# A helical minibinder against a Linum ubiquitin-like domain-containing protein

The starting design was a 90-residue minibinder that laid its second and third helices across the strands of its target, a ubiquitin-like domain-containing protein from Linum. All structures here were computed models, and all binding outcomes were predictions drawn from them, not measurements.

Target sequence, possibly a single domain of the protein: MAAATGNTTNCHVELDFVGRWRHRYSLPPSTTVAQLKQTILHDFGISPERITLRLQLLPYPTTMEHQTLAAYGVTAGQTTWPIAVDVAKINVVVNFLNLDNMWYFVVACYEFDSVAEFRRLVVGNLRATGVDEIGPEDMELYCGGVRFGDGGALLSQYGVRDKVWVDVKTTEEVRELRRRFTSAL

Starting binder sequence: RVLEALAEFLRTARALARALASDDDDDDDDSSRRLRRLLNSGRRQLAQLYNLFRDSDGDDPEDREFVFRVFEASADAFQELIRRIFRRRR

In silico complex, binder last:
């Protein structure tokens, strides 16, 4: 039902995920820290134990899971209350199956990064190694045997979590170009 | 156990670094095959290090973290050696 707009019984919060992007909720002030973390888990796939929430007016993280947003001074009304969401990066092991299996490297990212963003991170690592011929679209990604699809999907939707192994296959066209370059060794 | 696997990897990495340092003599097929064999050995040894982390499931979290950090440091070192190989490619 569409009662959220102009609802003076809710508080409006704007979550700032690691300083990178923002998401708004309209929530009862009786919402607990635990309940907010569960909403974040549901929407973004971040485990509650990995989340530290900080309100703008408090110098320290909010740590009492049972406490409500109201207990931290978040009130109902027109005000939008900023909440920082602190999450540590995860480390993902990347294995290139068809580059003669020469490369394992670790990519630091977030489980709520999109597949498209992850592709760019992998390519950035390849370019730092001196490989320029592989673009983000030239890779098939797999986690637990499941092929990644939609570039807008979150890594958490494919089971990506800290220290997980992601397999990468390059397209045949890129593999052929790679063969030409490696023959120059 | 993890330290033994690390030692094996480090021997391969040192051999690879020595092979790269003598690049003026690498025009023949024997040098290219030796380089390829060393790269394949390094990859297998890195996979062994990751498998030690995977096999540590249920172990103390600090011990699991150490094993993963050994793998990560080794993978970083190997990636640096690969970067030097691609810099020389023409």
């Amino acid at each position: 039902m569409a009662a959220a707009t102009g609802n003076t019984t809710n508080c409006h919060v704007e979550l700032d995920f690691v300083g990178r992007w923002r998401h708004r909720y309209s929530l009862p002030p009786s919402t607990t820290v635990a309940q907010l973390k569960q909403t974040i888990l549901h929407d973004f796939g971040i485990s509650p134990e990995r989340i530290t929430l900080r309100l703008q007016l408090l110098p320290y993280p909010t740590t009492m899971e049972h406490q409500t947003l109201a207990a931290y001074g978040v009130t109902a009304g027109q005000t939008t209350w900023p909440i920082a969401v602190d999450v540590a990066k995860i480390n993902v092991v990347v294995n290139f199956l068809n580059l003669d299996n020469m490369w394992y490297f670790v990519v630091a990212c977030y489980e709520f990064d999109s597949v498209a963003e992850f592709r760019r991170l992998v390519v950035g690592n390849l370019r730092a190694t001196g490989v320029d011929e592989i673009g983000p679209e030239d890779m098939e990604l797999y986690c637990g045997g499941v092929r990644f699809g939609d570039g807008g999907a979150l890594l958490s939707q494919y089971g990506v979590r800290d220290k997980v192994w992601v397999d990468v296959k390059t397209t045949e066209e890129v593999r052929e170009l790679r063969r030409r370059f490696t023959s120059a060794l | 156990r993890v330290l033994e696997a690390l030692a094996e990897f480090l021997r391969t990495a040192r051999a690879l670094a020595r092979a790269l340092a003598s690049d003026d003599d690498d025009d023949d097929d024997d040098s290219s095959r030796r380089l390829r064999r060393l790269l394949n050995s390094g990859r297998r040894q890195l996979a062994q290090l990751y498998n030690l982390f995977r096999d540590s499931d249920g172990d103390d979290p600090e011990d699991r973290e150490f094993v993963f950090r050994v793998f990560e440091a080794s993978a970083d070192a190997f990636q640096e050696l690969i970067r030097r190989i691609f810099r020389r490619r023409r």

On binder helix 2, L46 rested on the target's Y104, and Y50 lay against its V93 and W165. Helix 3 stretched from a salt bridge between binder E65 and target K163, across the strands by way of its own F68 and F71, to a target helix, where binder Q79 and R83 met T129. Each mutant was made from the best design so far, called the template, and compared with it.

## Charged side chains around the site

The first mutant changed the binder's R to Y at position 69 and I to M at position 85. In the model, these swaps appeared to leave binding no better or worse. R69 had sat near the like charge of target K163, and I85 had only grazed target L185. The mutant could not be placed reliably, so its new contacts were unknown. The starting design remained the template.

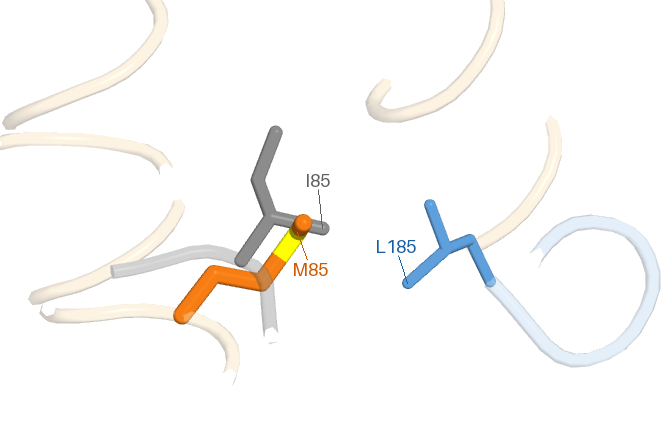
The swap of I to M at position 85 near target L185, with the old side chain gray, the new one orange and the target blue. Here and below, any dashes link polar atoms that lie close in one sampled model; the description keeps to bonds found in a majority of the models.

When introduced together, N to R at position 40 and E to K at position 72 greatly improved predicted binding. Position 40 had no steady target contact before or after. E72 had lain against target V106, and K72 reached N91 as well. Elsewhere, binder F78 gained contact with target W103, while binder F86 left W103 and picked up G130. The longer lysine may have fitted the strands better, although neither swap was tested alone. Both entered the template.

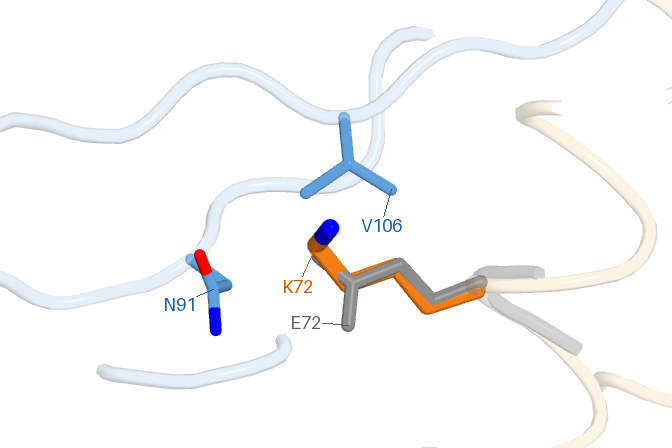
The swap of E to K at position 72, beside target N91 and V106.

Swapping R to K at position 43 and E to D at position 65 yielded a binder predicted to be far looser. R43 had touched target M102; K43 also reached Y104 and N101, hydrogen bonding to the latter's backbone. D65 kept the salt bridge to target K163. However, binder Q79 lost its hydrogen bond to target N125, and binder I82 left target T129. Bridging with the shorter aspartate may have tugged helix 3 out of place.

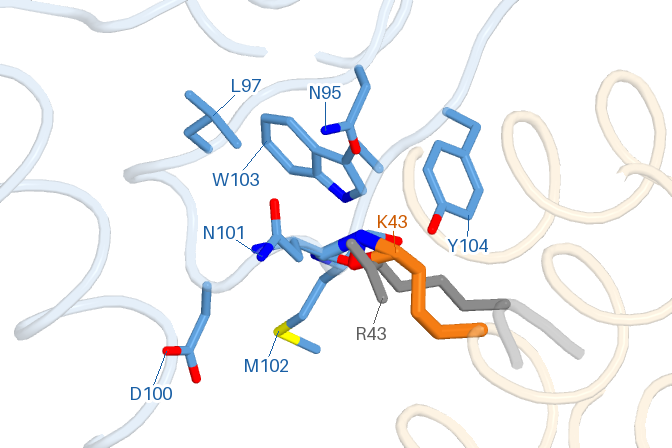
The swap of R to K at position 43, near target N101, M102 and Y104.

## The aromatic contacts

The pairing of A to T at position 47 with Y to R at position 50 was expected to weaken binding severely. A47 had fitted against target Y104, while Y50 had covered target V93 and W165 and hydrogen bonded to the backbone of K163. No dependable pose emerged. A charge was plausibly unwelcome on this nonpolar patch, and the branched threonine may have added crowding.

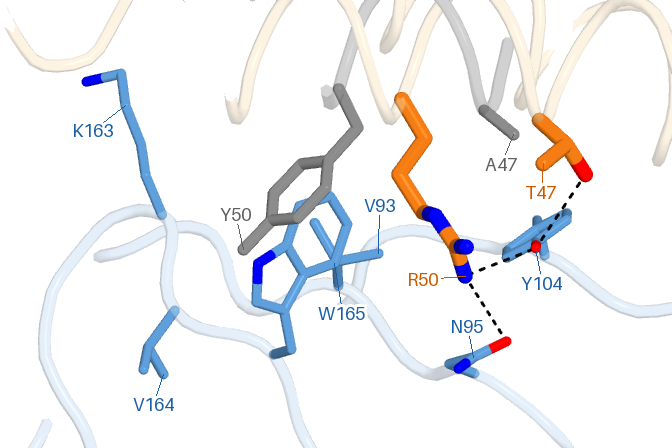
The swaps of A to T at position 47 and Y to R at position 50, near target V93, Y104 and W165.

With F to W at position 68 and R to V at position 90, affinity was estimated to be close to the template's. W68 kept the phenylalanine's contacts with target N91, V93 and K163 and added V106. V90 gave up the arginine's salt bridge to target D132 and its hydrogen bond to the G130 backbone. Either a gain and a loss cancelled or neither mattered much, and the template stayed as it was.

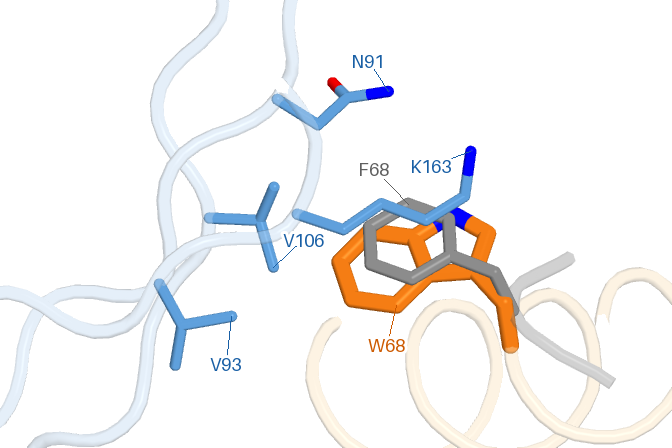
The swap of F to W at position 68, among target N91, V93, V106 and K163.

When Y to F at position 50 and F to N at position 68 were modeled, the complex was strongly destabilized. The binder had no well-defined placement. One swap removed the hydroxyl of a tyrosine that had bonded to the target's K163 backbone, and the other removed a ring from target N91, V93 and K163. A small, polar asparagine probably could not cover that surface, although this mutant alone could not separate the effects.

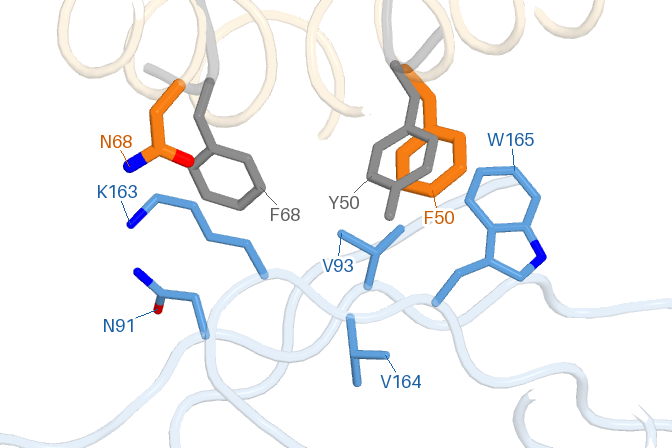
The swaps of Y to F at position 50 and F to N at position 68, overlaid on the template's pose near target V93, K163 and W165.

In the model, F to D at position 53 and F to N at position 86 appeared to leave the design far worse at binding. F53 had leaned on target K163, and F86 on target G130 and V131. The mutant's pose was uncertain, but exchanging rings for short polar groups probably cost packing at both ends of the interface.

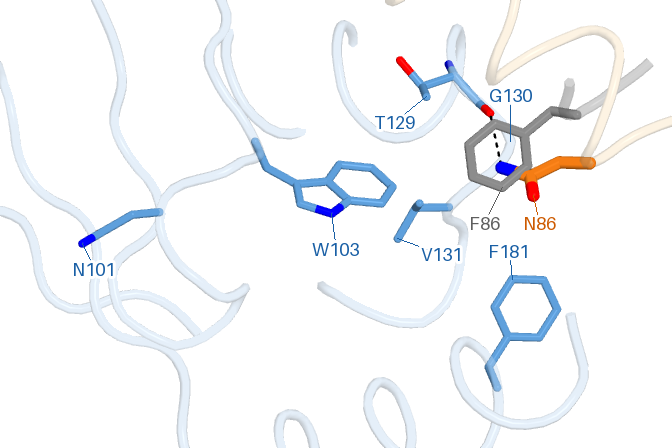
The swap of F to N at position 86, near target W103, G130 and V131.

Introducing Y to F at position 50 with I to M at position 82 improved predicted binding. F50 lost the hydrogen bond to target K163 but kept V93 and W165 and added N95 and Y104. M82 touched target W103 and T129, as isoleucine had. Broader ring packing or the flexibility of methionine could have explained the gain, and both swaps joined the template. Since F50 was acceptable here, N68 became the likelier cause of the earlier loss in their shared mutant.

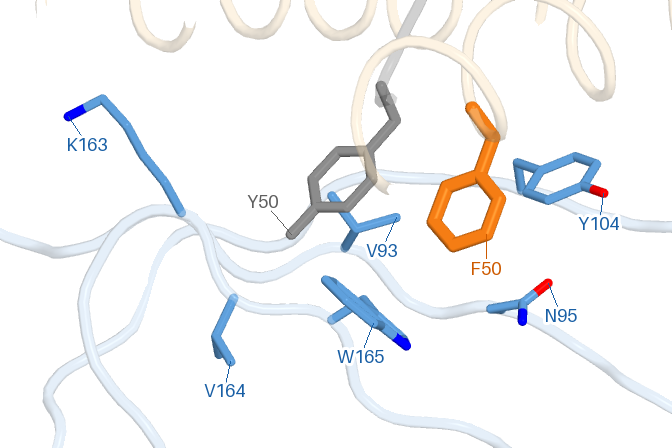
The swap of Y to F at position 50, among target V93, N95, Y104 and W165.

Applied to this template, F to Q at position 53 and K to I at position 72 gave a far looser binder in the prediction. F53 had by then rested on target W165, and K72 had spanned target N91 and V106. The model found no convincing arrangement. Glutamine may have been a poor substitute for a ring against tryptophan, and isoleucine lacked the reach and charge of lysine.

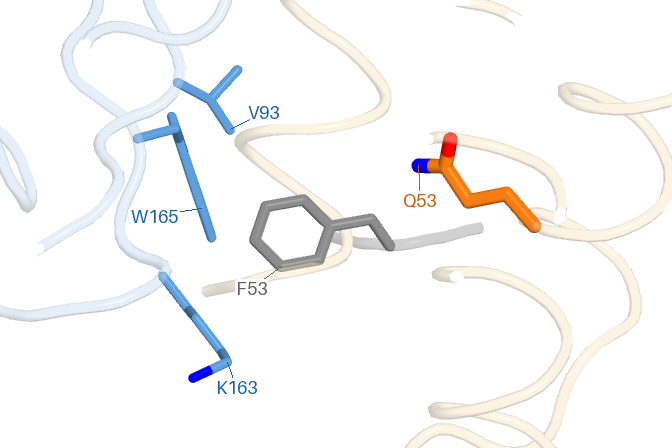
The swap of F to Q at position 53, overlaid on the template's pose near target V93, K163 and W165.

## The target's helix and the neighboring strand

Changing S to I at position 31 and R to E at position 83 was expected to weaken binding greatly. S31 had made no lasting target contact, whereas R83 had lain against A128 in the target's helix. The charge reversal was a reasonable suspect, but R83 had shown no salt bridge, and without a trustworthy pose the contacts left the loss unexplained.

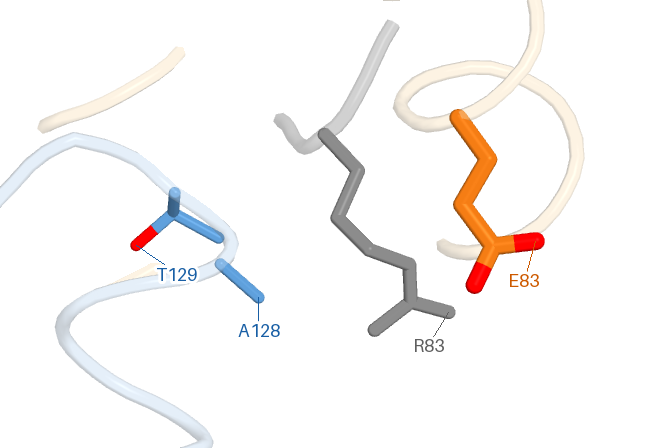
The swap of R to E at position 83, overlaid on the template's pose beside target A128 and T129.

The mutant with R to K at position 43 and Q to N at position 79 had an estimated affinity near the template's. K43 touched target N101 just as arginine had. N79 stayed on target F105, but its hydrogen bond went to the backbone of Y104 instead of N125, apparently an even trade. Neither swap was kept. The tolerance of K43 here pointed toward D65 as the trouble in their earlier pairing.

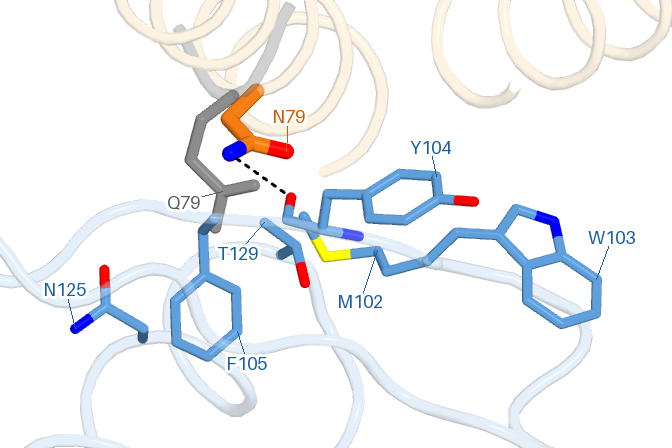
The swap of Q to N at position 79, near target Y104, F105 and N125.

When L to I at position 39 and A to G at position 75 were modeled, the complex was greatly destabilized. Neither residue at position 39 engaged the target steadily. A75 had brushed target Y104 and V106, and glycine lost even that. So small a contact hardly explained the result. Glycine and, less severely, isoleucine favor helices less than the residues they replaced, so the binder's own fold may have suffered.

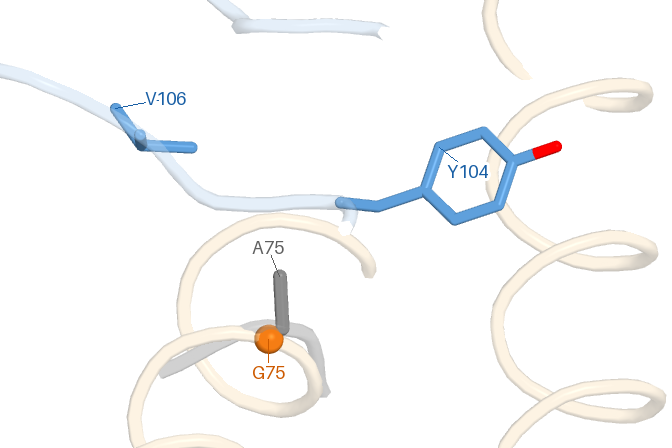
The swap of A to G at position 75, beside target Y104 and V106.

In the model, R to W at position 36 and R to F at position 83 appeared to leave the design worse at binding. W36 touched target L185 and F83 touched target A128, the same partners the arginines had used. The contacts thus offered no clear cause, though flexible, charged side chains may have suited these positions better than rigid rings.

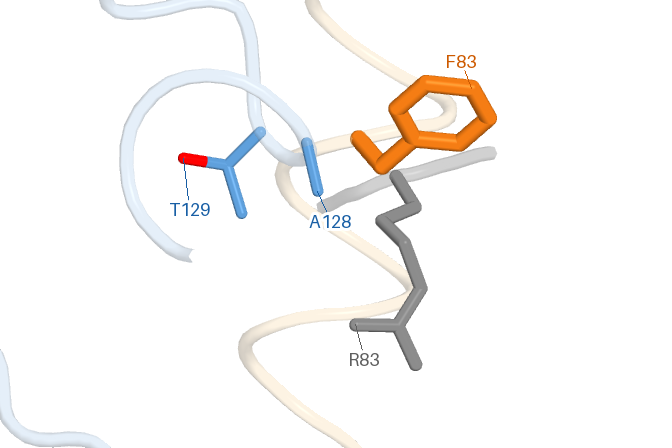
The swap of R to F at position 83, beside target A128 and T129.

## The strand face and its flanking loops

Introducing F to K at position 50 and F to I at position 86 severely impaired predicted binding. K50 hydrogen bonded to target N95 and N101 and stayed on W165, but abandoned V93 and Y104. I86 kept target G130 and traded T129 for F181. The pose shifted, and binder A47 and R64 lost their contacts with target Y104 and K163, respectively. As with arginine earlier, a charge at position 50 seemed a poor replacement for a ring.

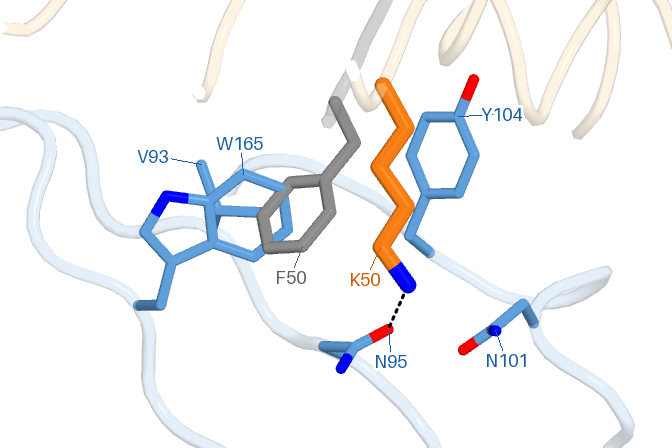
The swap of F to K at position 50, among target V93, N95, N101, Y104 and W165.

Swapping R to L at position 43 and F to L at position 68 yielded a binder computed to be far looser. R43 had reached target N101, and F68 had covered target N91 and K163. The binder adopted a different pose, in which neither leucine held a steady contact. Nonpolar character alone was apparently no substitute for the length or flat shape of the original side chains.

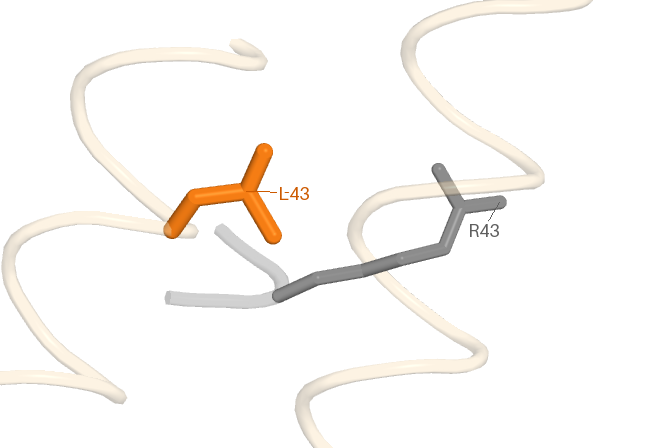
The swap of R to L at position 43, with the template overlaid on the new pose and no target residue close enough to draw.

The combination of L to A at position 39 and I to L at position 85 was expected to weaken binding. Position 39 still lacked a steady partner, and L85 gained only a glancing touch on target L185. Binder E65 lost its packing against target K163, and binder Q79 altered its hydrogen bond to target N125. The cost was perhaps indirect, with L39 helping to support the binder's fold.

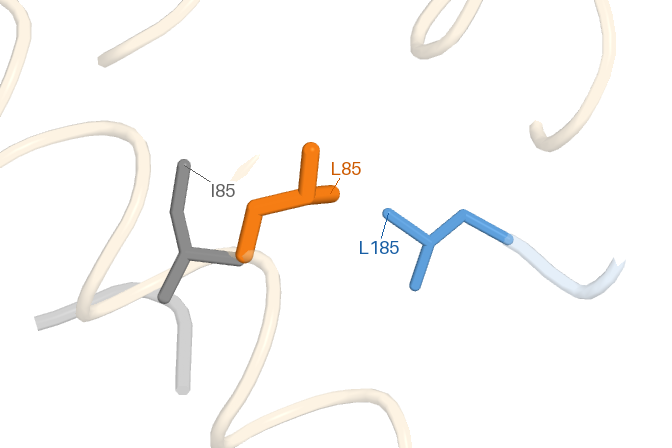
The swap of I to L at position 85, near target L185.

With E to R at position 65 and F to L at position 68, affinity was estimated to be far below the template's. E65 had formed the salt bridge to target K163, and F68 had rested on that lysine and N91. The mutant could not be positioned with confidence. Arginine probably turned attraction into repulsion, while leucine again removed the neighboring ring.

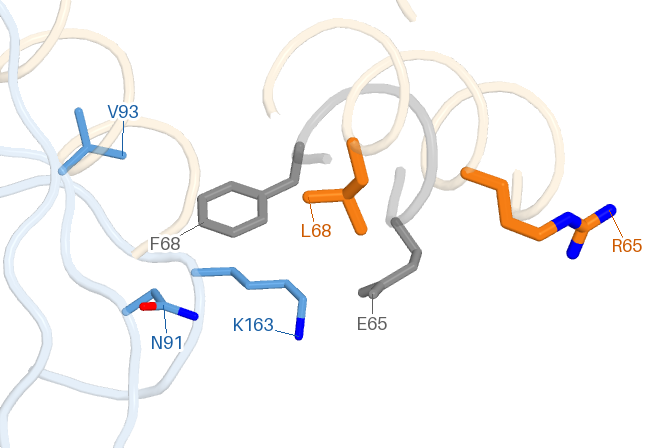
The swaps of E to R at position 65 and F to L at position 68, overlaid on the template's pose near target N91, V93 and K163.

## The whole interface

The best design carried N to R at position 40, Y to F at position 50, E to K at position 72 and I to M at position 82. It was predicted to bind far better than the starting design, and its interface was modeled with confidence.

Final binder sequence: RVLEALAEFLRTARALARALASDDDDDDDDSSRRLRRLLRSGRRQLAQLFNLFRDSDGDDPEDREFVFRVFKASADAFQELMRRIFRRRR

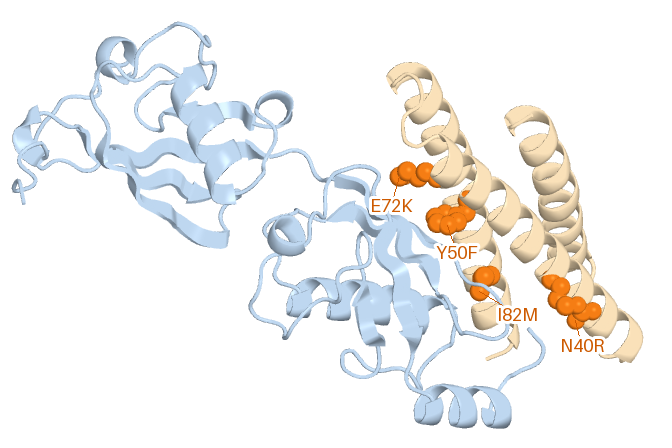
The final complex, with the target pale blue, the binder pale orange and the side chains that differ from the start as orange spheres.

The predictions favored an aromatic binder surface over the target's strands, with F50, F53, F68 and F71 together covering target N91, V93, Y104, V106 and W165. Tryptophan was tolerated at position 68, but every mutant that removed the ring at position 50, 53 or 68 fared far worse. Beside this core, the models preferred binder E65 opposite target K163, and binder K72 across target N91 and V106. Toward the target's helix, they favored an amide side chain at binder position 79, a nonpolar one such as methionine at 82, arginine at 83 and phenylalanine at 86.

Because the swaps came in pairs, each single-position preference remained an inference. On that footing, the predictions favored keeping the binder's L39 and small A47, and avoiding a charge at position 50, a shortened or reversed charge at 65, glycine at 75 and small polar residues in place of the interface rings.